# Substitutions in a nanobody directed at HypA

The target was the hydrogenase maturation nickel metallochaperone HypA from the Parcubacteria group.

Target sequence: MHDIHVANKVYKLVLEYAQKTGLKIVKKVEIDLGSITEHGANISAENLEFNLKMLGRDFFPDDVQINISKVTGSDWKLVSISGD

Starting nanobody, numbered sequentially along the chain: QVKLEESGGGSVQTGGSLRLTCAASGRTSSLKMVGWFRQAPGKEREFVSGIHLVIGRTGYADSVKGRFTISRDNAKNTVDLQMNSLKPEDTAIYYCAAEPYLSDSWKESNFDYWGQGTQVTVSS

This is the structural model for those sequences.
């Protein structure tokens, strides 16, 4: 089964960070995305954003900003998380 | 800028213990991850242990699991690596590294700031 491993890992990290820092509402998430392959295909920024919004549909506000920049390299980084 | 300084290196016999400390100074409030790496003579630098400063996750290379423990002291702004049951194979220069962004991996390329290294020598 093809799944959303990267999106799930990112979402869990966002949840843990928000909990540890006392953010009640996450309004913006910024991610650097390298070239990562899941089951034979590179993960696009658009697909990652879609999967994050689906995973967090009960957590993120409807107007959450998920900004993903494609970068060199083969990994992802959570650049920032902000909110109230 | 962030400056990292390692301390606690030295010589010890097989089976001994050492505690390395990484002290961070400068604009340290943005740091999210700290890692320890090591480089033995003639080998590539390898991951040893890491810690996420905010969320508290830790990671260890298989070769050190059960023998090494990473911990942080927020009051002192330090990260320590307790190394027990040392073996000659642990002989290396140990480097502290730090990163202002979160990731779920401990790749060397994920770390922007590096200390000068401290020598650990384990004799037979």
């Amino acid at each position: 089964m093809h799944d959303i491993h990267v999106a799930n890992k990112v979402y869990k990290l966002v949840l843990e960070y928000a909990q540890k820092t006392g953010l009640k509402i996450v309004k913006k998430v910024e991610i650097d995305l390298g070239s990562i392959t899941e089951h034979g295909a590179n993960i696009s920024a658009e697909n990652l954003e879609f999967n994050l919004k689906m995973l967090g549909r009960d957590f993120f506000p409807d107007d959450v900003q998920i900004n993903i920049s494609k970068v060199t390299g083969s990994d992802w980084k959570l650049v920032s998380i902000s909110g109230d | 800028q962030v400056k990292l300084e390692e301390s606690g290196g030295g010589s010890v016999q097989t089976g001994g213990s050492l505690r390395l400390t990484c002290a961070a100074s400068g604009r340290t409030s943005s740091l999210k991850m700290v890692g320890w790496f090591r480089q033995a003579p003639g080998k590539e630098r390898e991951f040893v242990s890491g810690i996420h400063l905010v969320i508290g996750r830790t990671g260890y290379a298989d070769s050190v699991k059960g023998r090494f423990t990473i911990s942080r002291d927020n009051a002192k702004n330090t990260v320590d690596l307790q190394m027990n049951s040392l073996k000659p194979e642990d002989t290396a220069i140990y480097y502290c590294a730090a990163e202002p962004y979160l990731s779920d991996s401990w790749k060397e390329s994920n770390f922007d700031y590096w200390g000068q290294g401290t020598q650990v020598t384990v004799s037979s």

All structures and binding effects described here were predicted by computation, and none was measured.

1. The I55Y mutant scored below the starting design. Ile55, in the nanobody's CDR2, had rested against Leu13 and Glu16 of a target helix. With tyrosine the complex could not be modelled reliably, so crowding by the larger ring was only a possible explanation.

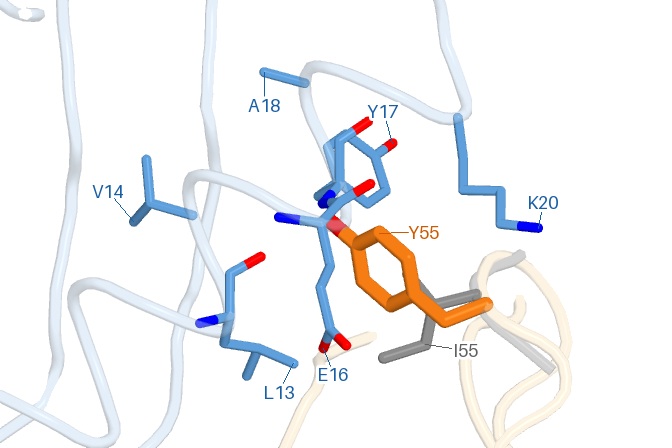
I55Y laid onto the earlier pose near target Leu13, Glu16 and Tyr17, with the old side chain gray, the new one orange and target residues blue. Dashes in these pictures mark polar contacts in a single prediction; the text counts only contacts that most of the models share.

2. S103Q left predicted affinity essentially unchanged and was not kept. Like serine, glutamine at this CDR3 position hydrogen-bonded to the backbone of target Trp76. It also reached target Lys77, but the loss of contacts at nanobody Leu102 and Asn110 may have offset that gain.

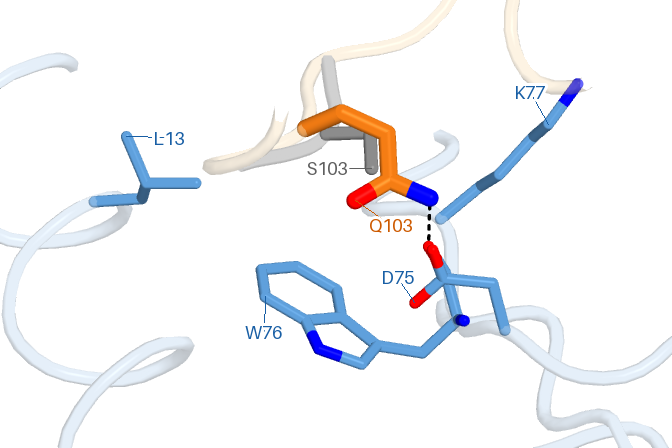
S103Q beside target Asp75, Trp76 and Lys77.

3. L102R gave a poorer predicted binder. Leu102 of CDR3 had nestled among target Leu13, Tyr17 and Leu78, while its backbone hydrogen-bonded to that of Leu78. The mutant had no dependable binding mode, probably because a charged group suited this hydrophobic patch poorly.

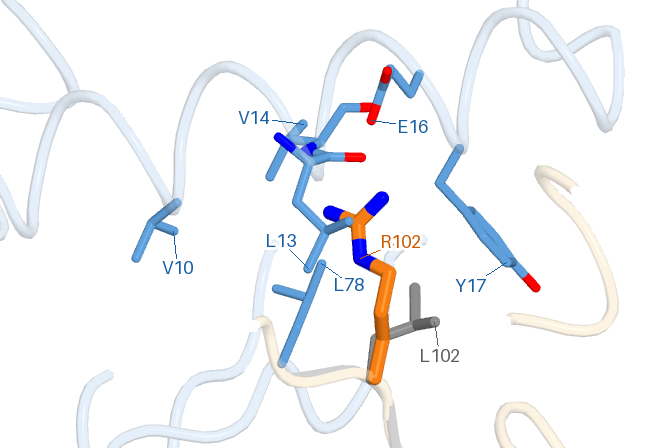
L102R overlaid on the earlier pose, with target Leu13, Tyr17 and Leu78.

4. Y101E+L102I decreased predicted affinity. In CDR3, Tyr101 had lain against target Lys77 and Val79, next to the hydrophobic contacts of Leu102. The mutant's placement was uncertain, and the effects of the added charge and the altered branching could not be separated.

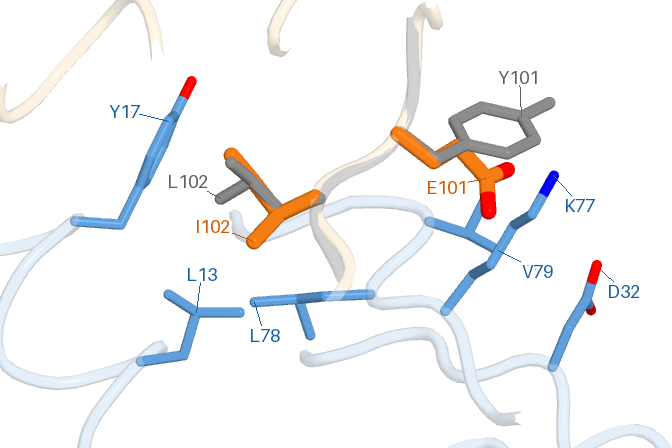
Y101E+L102I overlaid on the earlier pose near target Leu13, Tyr17, Lys77, Leu78 and Val79.

5. N110Y scored below the starting design. Asn110 of CDR3 had hydrogen-bonded to target Asp75 and, through its backbone, to Lys77. No trustworthy pose emerged for tyrosine, whose ring may have been too large for a site that accommodated a compact amide.

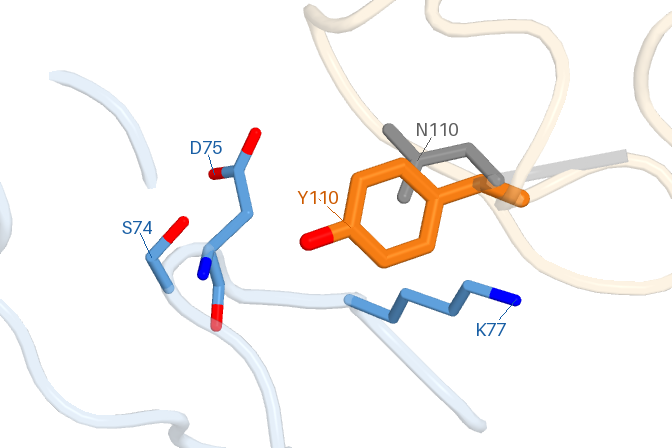
N110Y near target Ser74, Asp75 and Lys77.

6. With Y101A, predicted affinity increased greatly, and this mutant became the current lead. Alanine still touched target Lys77 and Val79, and nanobody Glu99, already paired with Lys77 by charge, now packed against it too. Removing the ring may have let CDR3 settle against the target strand, although the contacts changed too little to explain so large a gain.

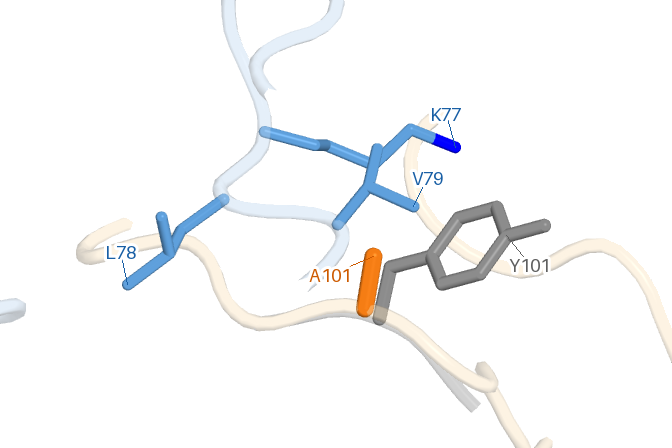
Y101A beside target Lys77, Leu78 and Val79.

7. Adding S103T produced a better predicted binder and was retained. In the Y101A background, Ser103 had only grazed the target. Threonine hydrogen-bonded to the backbone of target Trp76 and packed against Trp76 and Lys77, suggesting that its extra methyl group added contact while steadying the hydroxyl.

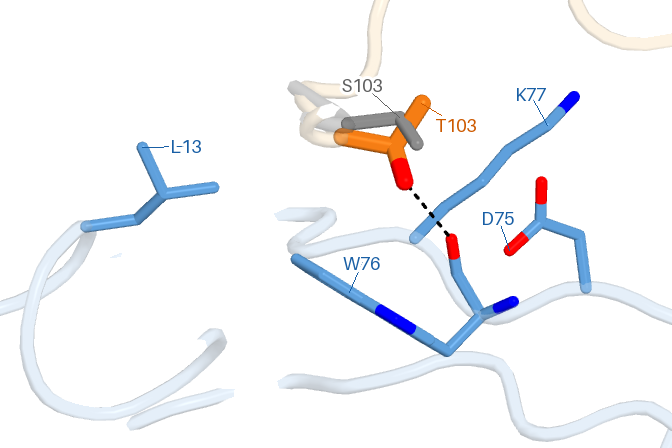
S103T with target Leu13, Asp75, Trp76 and Lys77.

8. V54N+S109D scored below the current lead. Asparagine in CDR2 kept valine's contact with target Tyr17, and position 109 in CDR3 remained at the fringe of target Lys77. Elsewhere, despite some new helix contacts, nanobody Leu102 lost its packing on target Leu78, Lys32 its hydrogen bond to target Val79, and Asp104 its salt bridge to target Lys9. Neither substitution could be blamed individually.

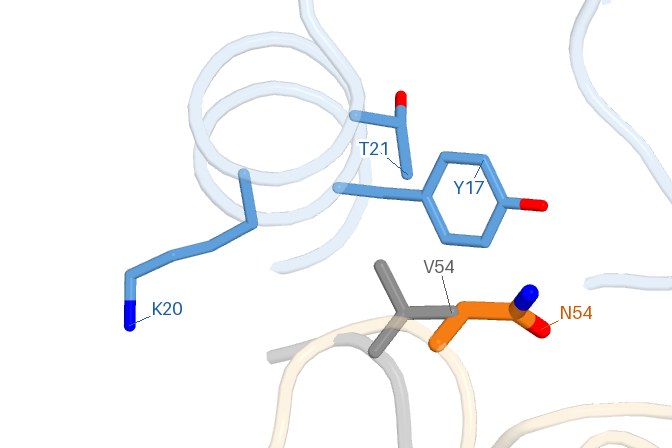
V54N near target Tyr17, Lys20 and Thr21.

9. Predicted affinity decreased with S105V. Ser105 of CDR3 had hydrogen-bonded to Asp75 in a target loop, whereas valine could only rest against it. Replacing a hydroxyl with a nonpolar group beside a carboxylate was the likely cost, though neighbouring contacts also shifted.

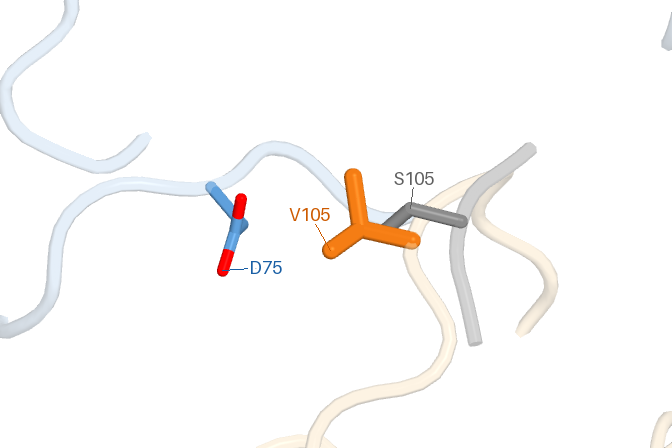
S105V beside target Asp75.

10. The L102F mutant scored above the current lead and replaced it. Phenylalanine preserved the packing and backbone hydrogen bond with target Leu78, and exchanged contact with Leu13 for Tyr17 and Ile81. The ring plausibly filled the hydrophobic patch between helix and strand more fully, outweighing the hydrogen bonds that nanobody Ser105 and Asn110 lost with target Asp75.

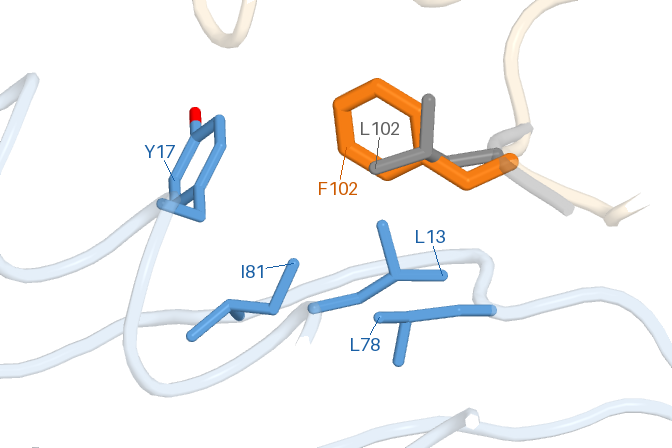
L102F among target Leu13, Tyr17, Leu78 and Ile81.

11. The reversion T103S was a poorer predicted binder. Serine kept the hydrogen bond to the backbone of target Trp76 and added one to Asp75, but no longer packed on Lys77. Nanobody Lys107 also lost its salt bridge to target Asp75. The result again pointed to a useful role for threonine's methyl group.

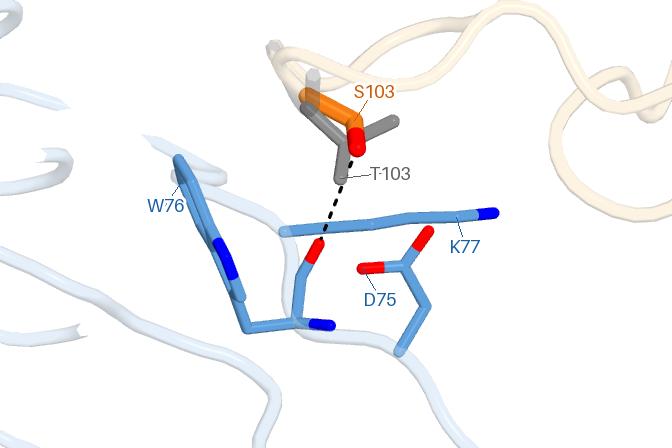
T103S beside target Asp75, Trp76 and Lys77.

12. D112A scored level with the current lead and was not adopted. Neither aspartate nor alanine at this CDR3 position made lasting contact with the target, consistent with the charge mattering little.

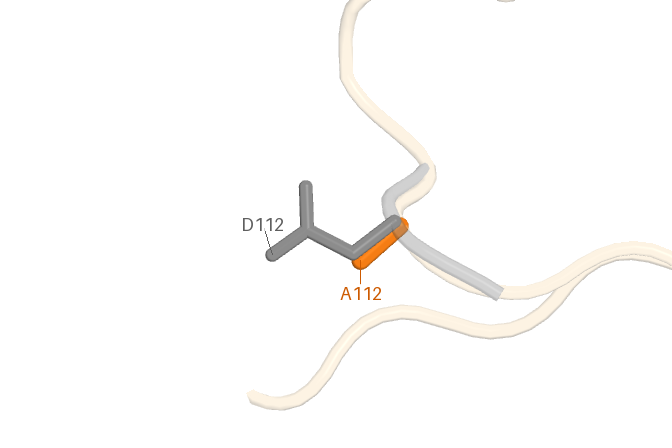
D112A, with no target residue close enough to be drawn.

13. I55L+T103P sharply decreased predicted affinity. Leucine touched target Glu16 and Tyr17 as isoleucine had. Proline stayed against target Lys77 but lost the hydrogen bond to Trp76, and nanobody Asp104 parted from target Lys9 and approached the like-charged Asp75. Proline cannot donate a hydrogen bond and restricts the backbone, making it the likelier cause, but neither substitution was tested alone.

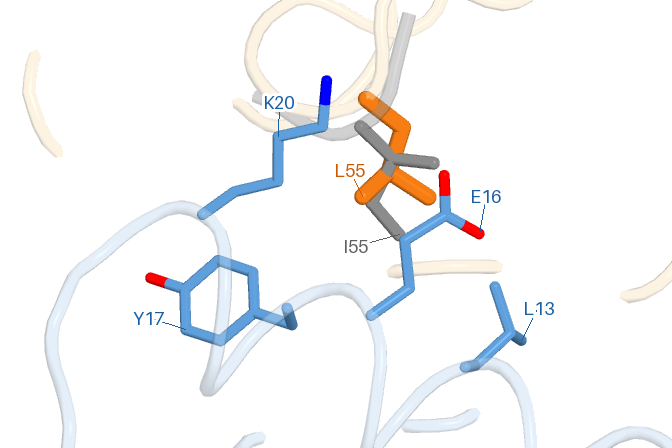
I55L near target Leu13, Glu16, Tyr17 and Lys20.

14. R57Y+D104F scored far below the current lead. In CDR2, tyrosine replaced arginine's salt bridge to target Glu16 with a hydrogen bond. In CDR3, phenylalanine packed on target Lys9, Lys12, Leu13 and Trp76 but forfeited aspartate's salt bridge to Lys9. The wider nonpolar contact apparently did not repay the lost charge pairing.

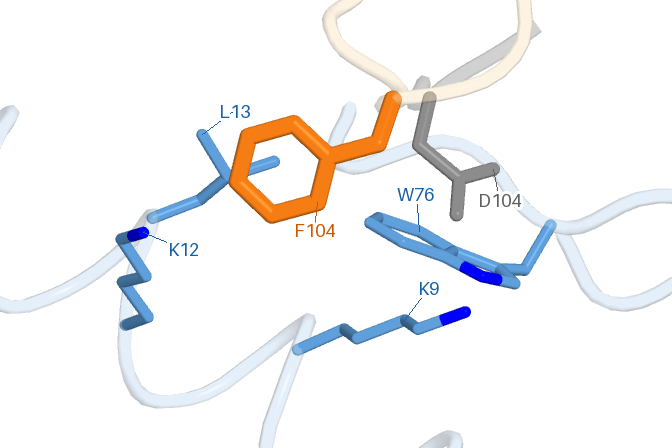
D104F in the double mutant, with target Lys9, Lys12, Leu13 and Trp76.

15. D104F alone was also a much poorer predicted binder, so it sufficed for a large loss without R57Y. The ring lay against target Lys9, Lys12 and Leu13, and the Lys9 salt bridge was gone, as was that between nanobody Lys107 and target Asp75. This lysine-flanked site seemed to prefer a small acid to an aromatic group.

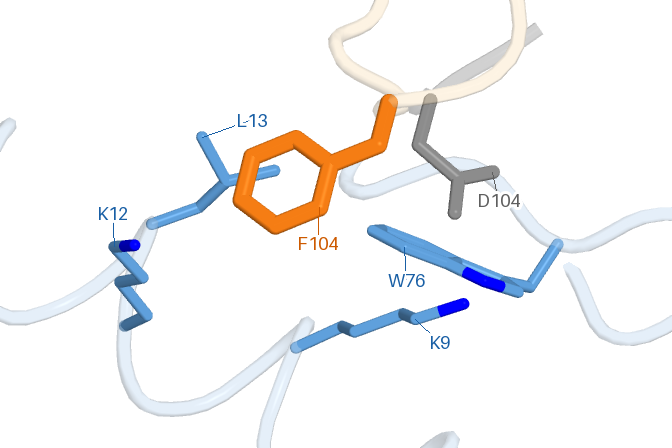
D104F near target Lys9, Lys12, Leu13 and Trp76.

16. D104R caused a large decrease in predicted affinity, and no pose could be assigned with confidence. A long, positively charged side chain replaced the aspartate that had paired with target Lys9 and touched Trp76. Repulsion and bulk could both have contributed.

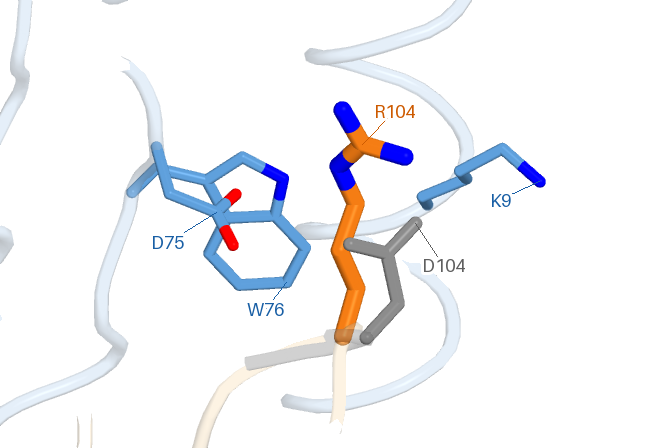
D104R near target Lys9, Asp75 and Trp76.

17. H52I+D112A increased predicted affinity and became the current lead. His52 of CDR2 had only brushed target Leu13, and neither new side chain held a steady contact. However, nanobody Ile55 gained packing and a backbone hydrogen bond with target Lys20, and Phe102 reached target Leu13, although Asp104 lost its salt bridge to target Lys9. Since D112A alone had been neutral, H52I probably drove the gain indirectly, perhaps by reshaping CDR2.

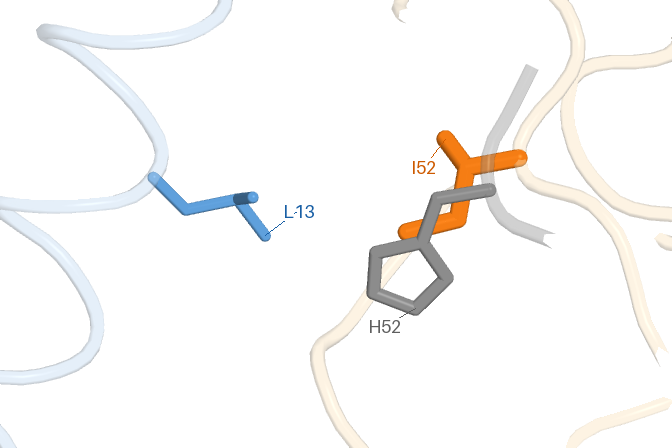
H52I near target Leu13.

18. S105V, tried in this new background, scored far below the current lead. Serine's hydrogen bond to target Asp75 again gave way to simple packing. No other contact changed, which strengthened the case for a hydroxyl at this position.

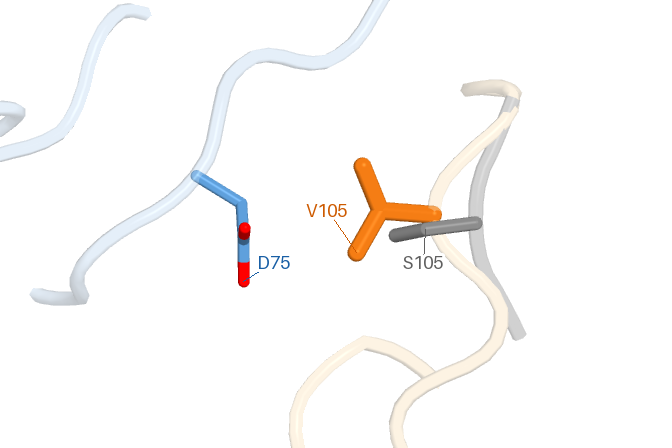
S105V next to target Asp75.

19. T103M made a much poorer predicted binder. Methionine touched target Lys77 but lost both the hydrogen bond and the packing with Trp76, while nanobody Ile55 lost its hold on target Lys20. Because the similarly long glutamine had been tolerated in the starting design, the missing polar group was a likelier explanation than length.

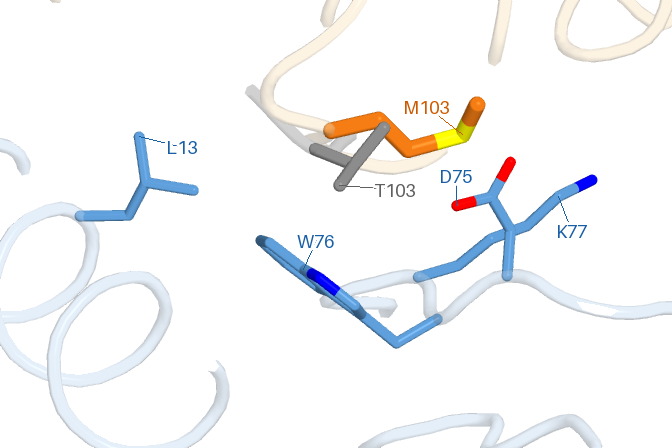
T103M with target Leu13, Asp75, Trp76 and Lys77.

The best design was that of mutant 17, carrying H52I+Y101A+L102F+S103T+D112A. It scored far above the starting nanobody, and its interface was predicted with confidence.

Final sequence: QVKLEESGGGSVQTGGSLRLTCAASGRTSSLKMVGWFRQAPGKEREFVSGIILVIGRTGYADSVKGRFTISRDNAKNTVDLQMNSLKPEDTAIYYCAAEPAFTDSWKESNFAYWGQGTQVTVSS

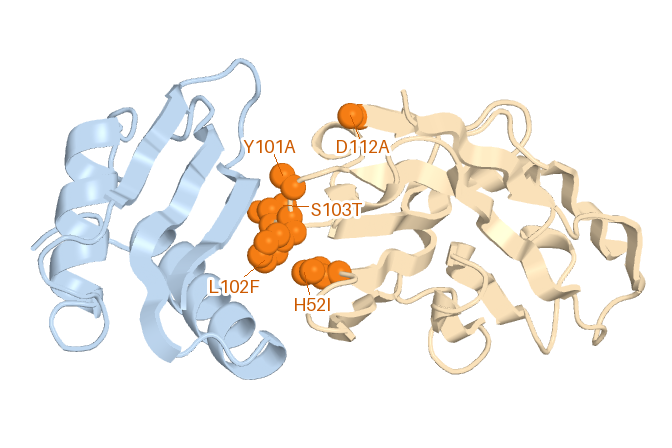
The final complex, with the target pale blue, the nanobody pale orange and side chains that differ from the start as orange spheres.

Overall, the predictions favored a CDR3 laid along the target strand from Trp76 to Val79. They preferred a small alanine at nanobody position 101, a phenylalanine at 102 to occupy the patch formed by target Leu13, Tyr17 and Leu78, and a threonine at 103 to combine packing with a hydrogen bond to the backbone of target Trp76.

Around this core, the predictions favored polar partners. Nanobody Ser105, Lys107 and Asn110 engaged target Asp75, and nanobody Glu99 paired with target Lys77. Aspartate was preferred at nanobody position 104, even though its salt bridge was absent from the final model. On the target helix, Val54 and Ile55 of CDR2 supplied aliphatic packing against Tyr17, and Arg57 paired with target Glu16, while isoleucine at nanobody position 52 probably helped indirectly.

The nanobody changes to avoid, on these predictions, were tyrosine at 55 or 110, arginine at 102, phenylalanine or arginine at 104, and nonpolar side chains that removed the hydrogen bonds at 103 or 105.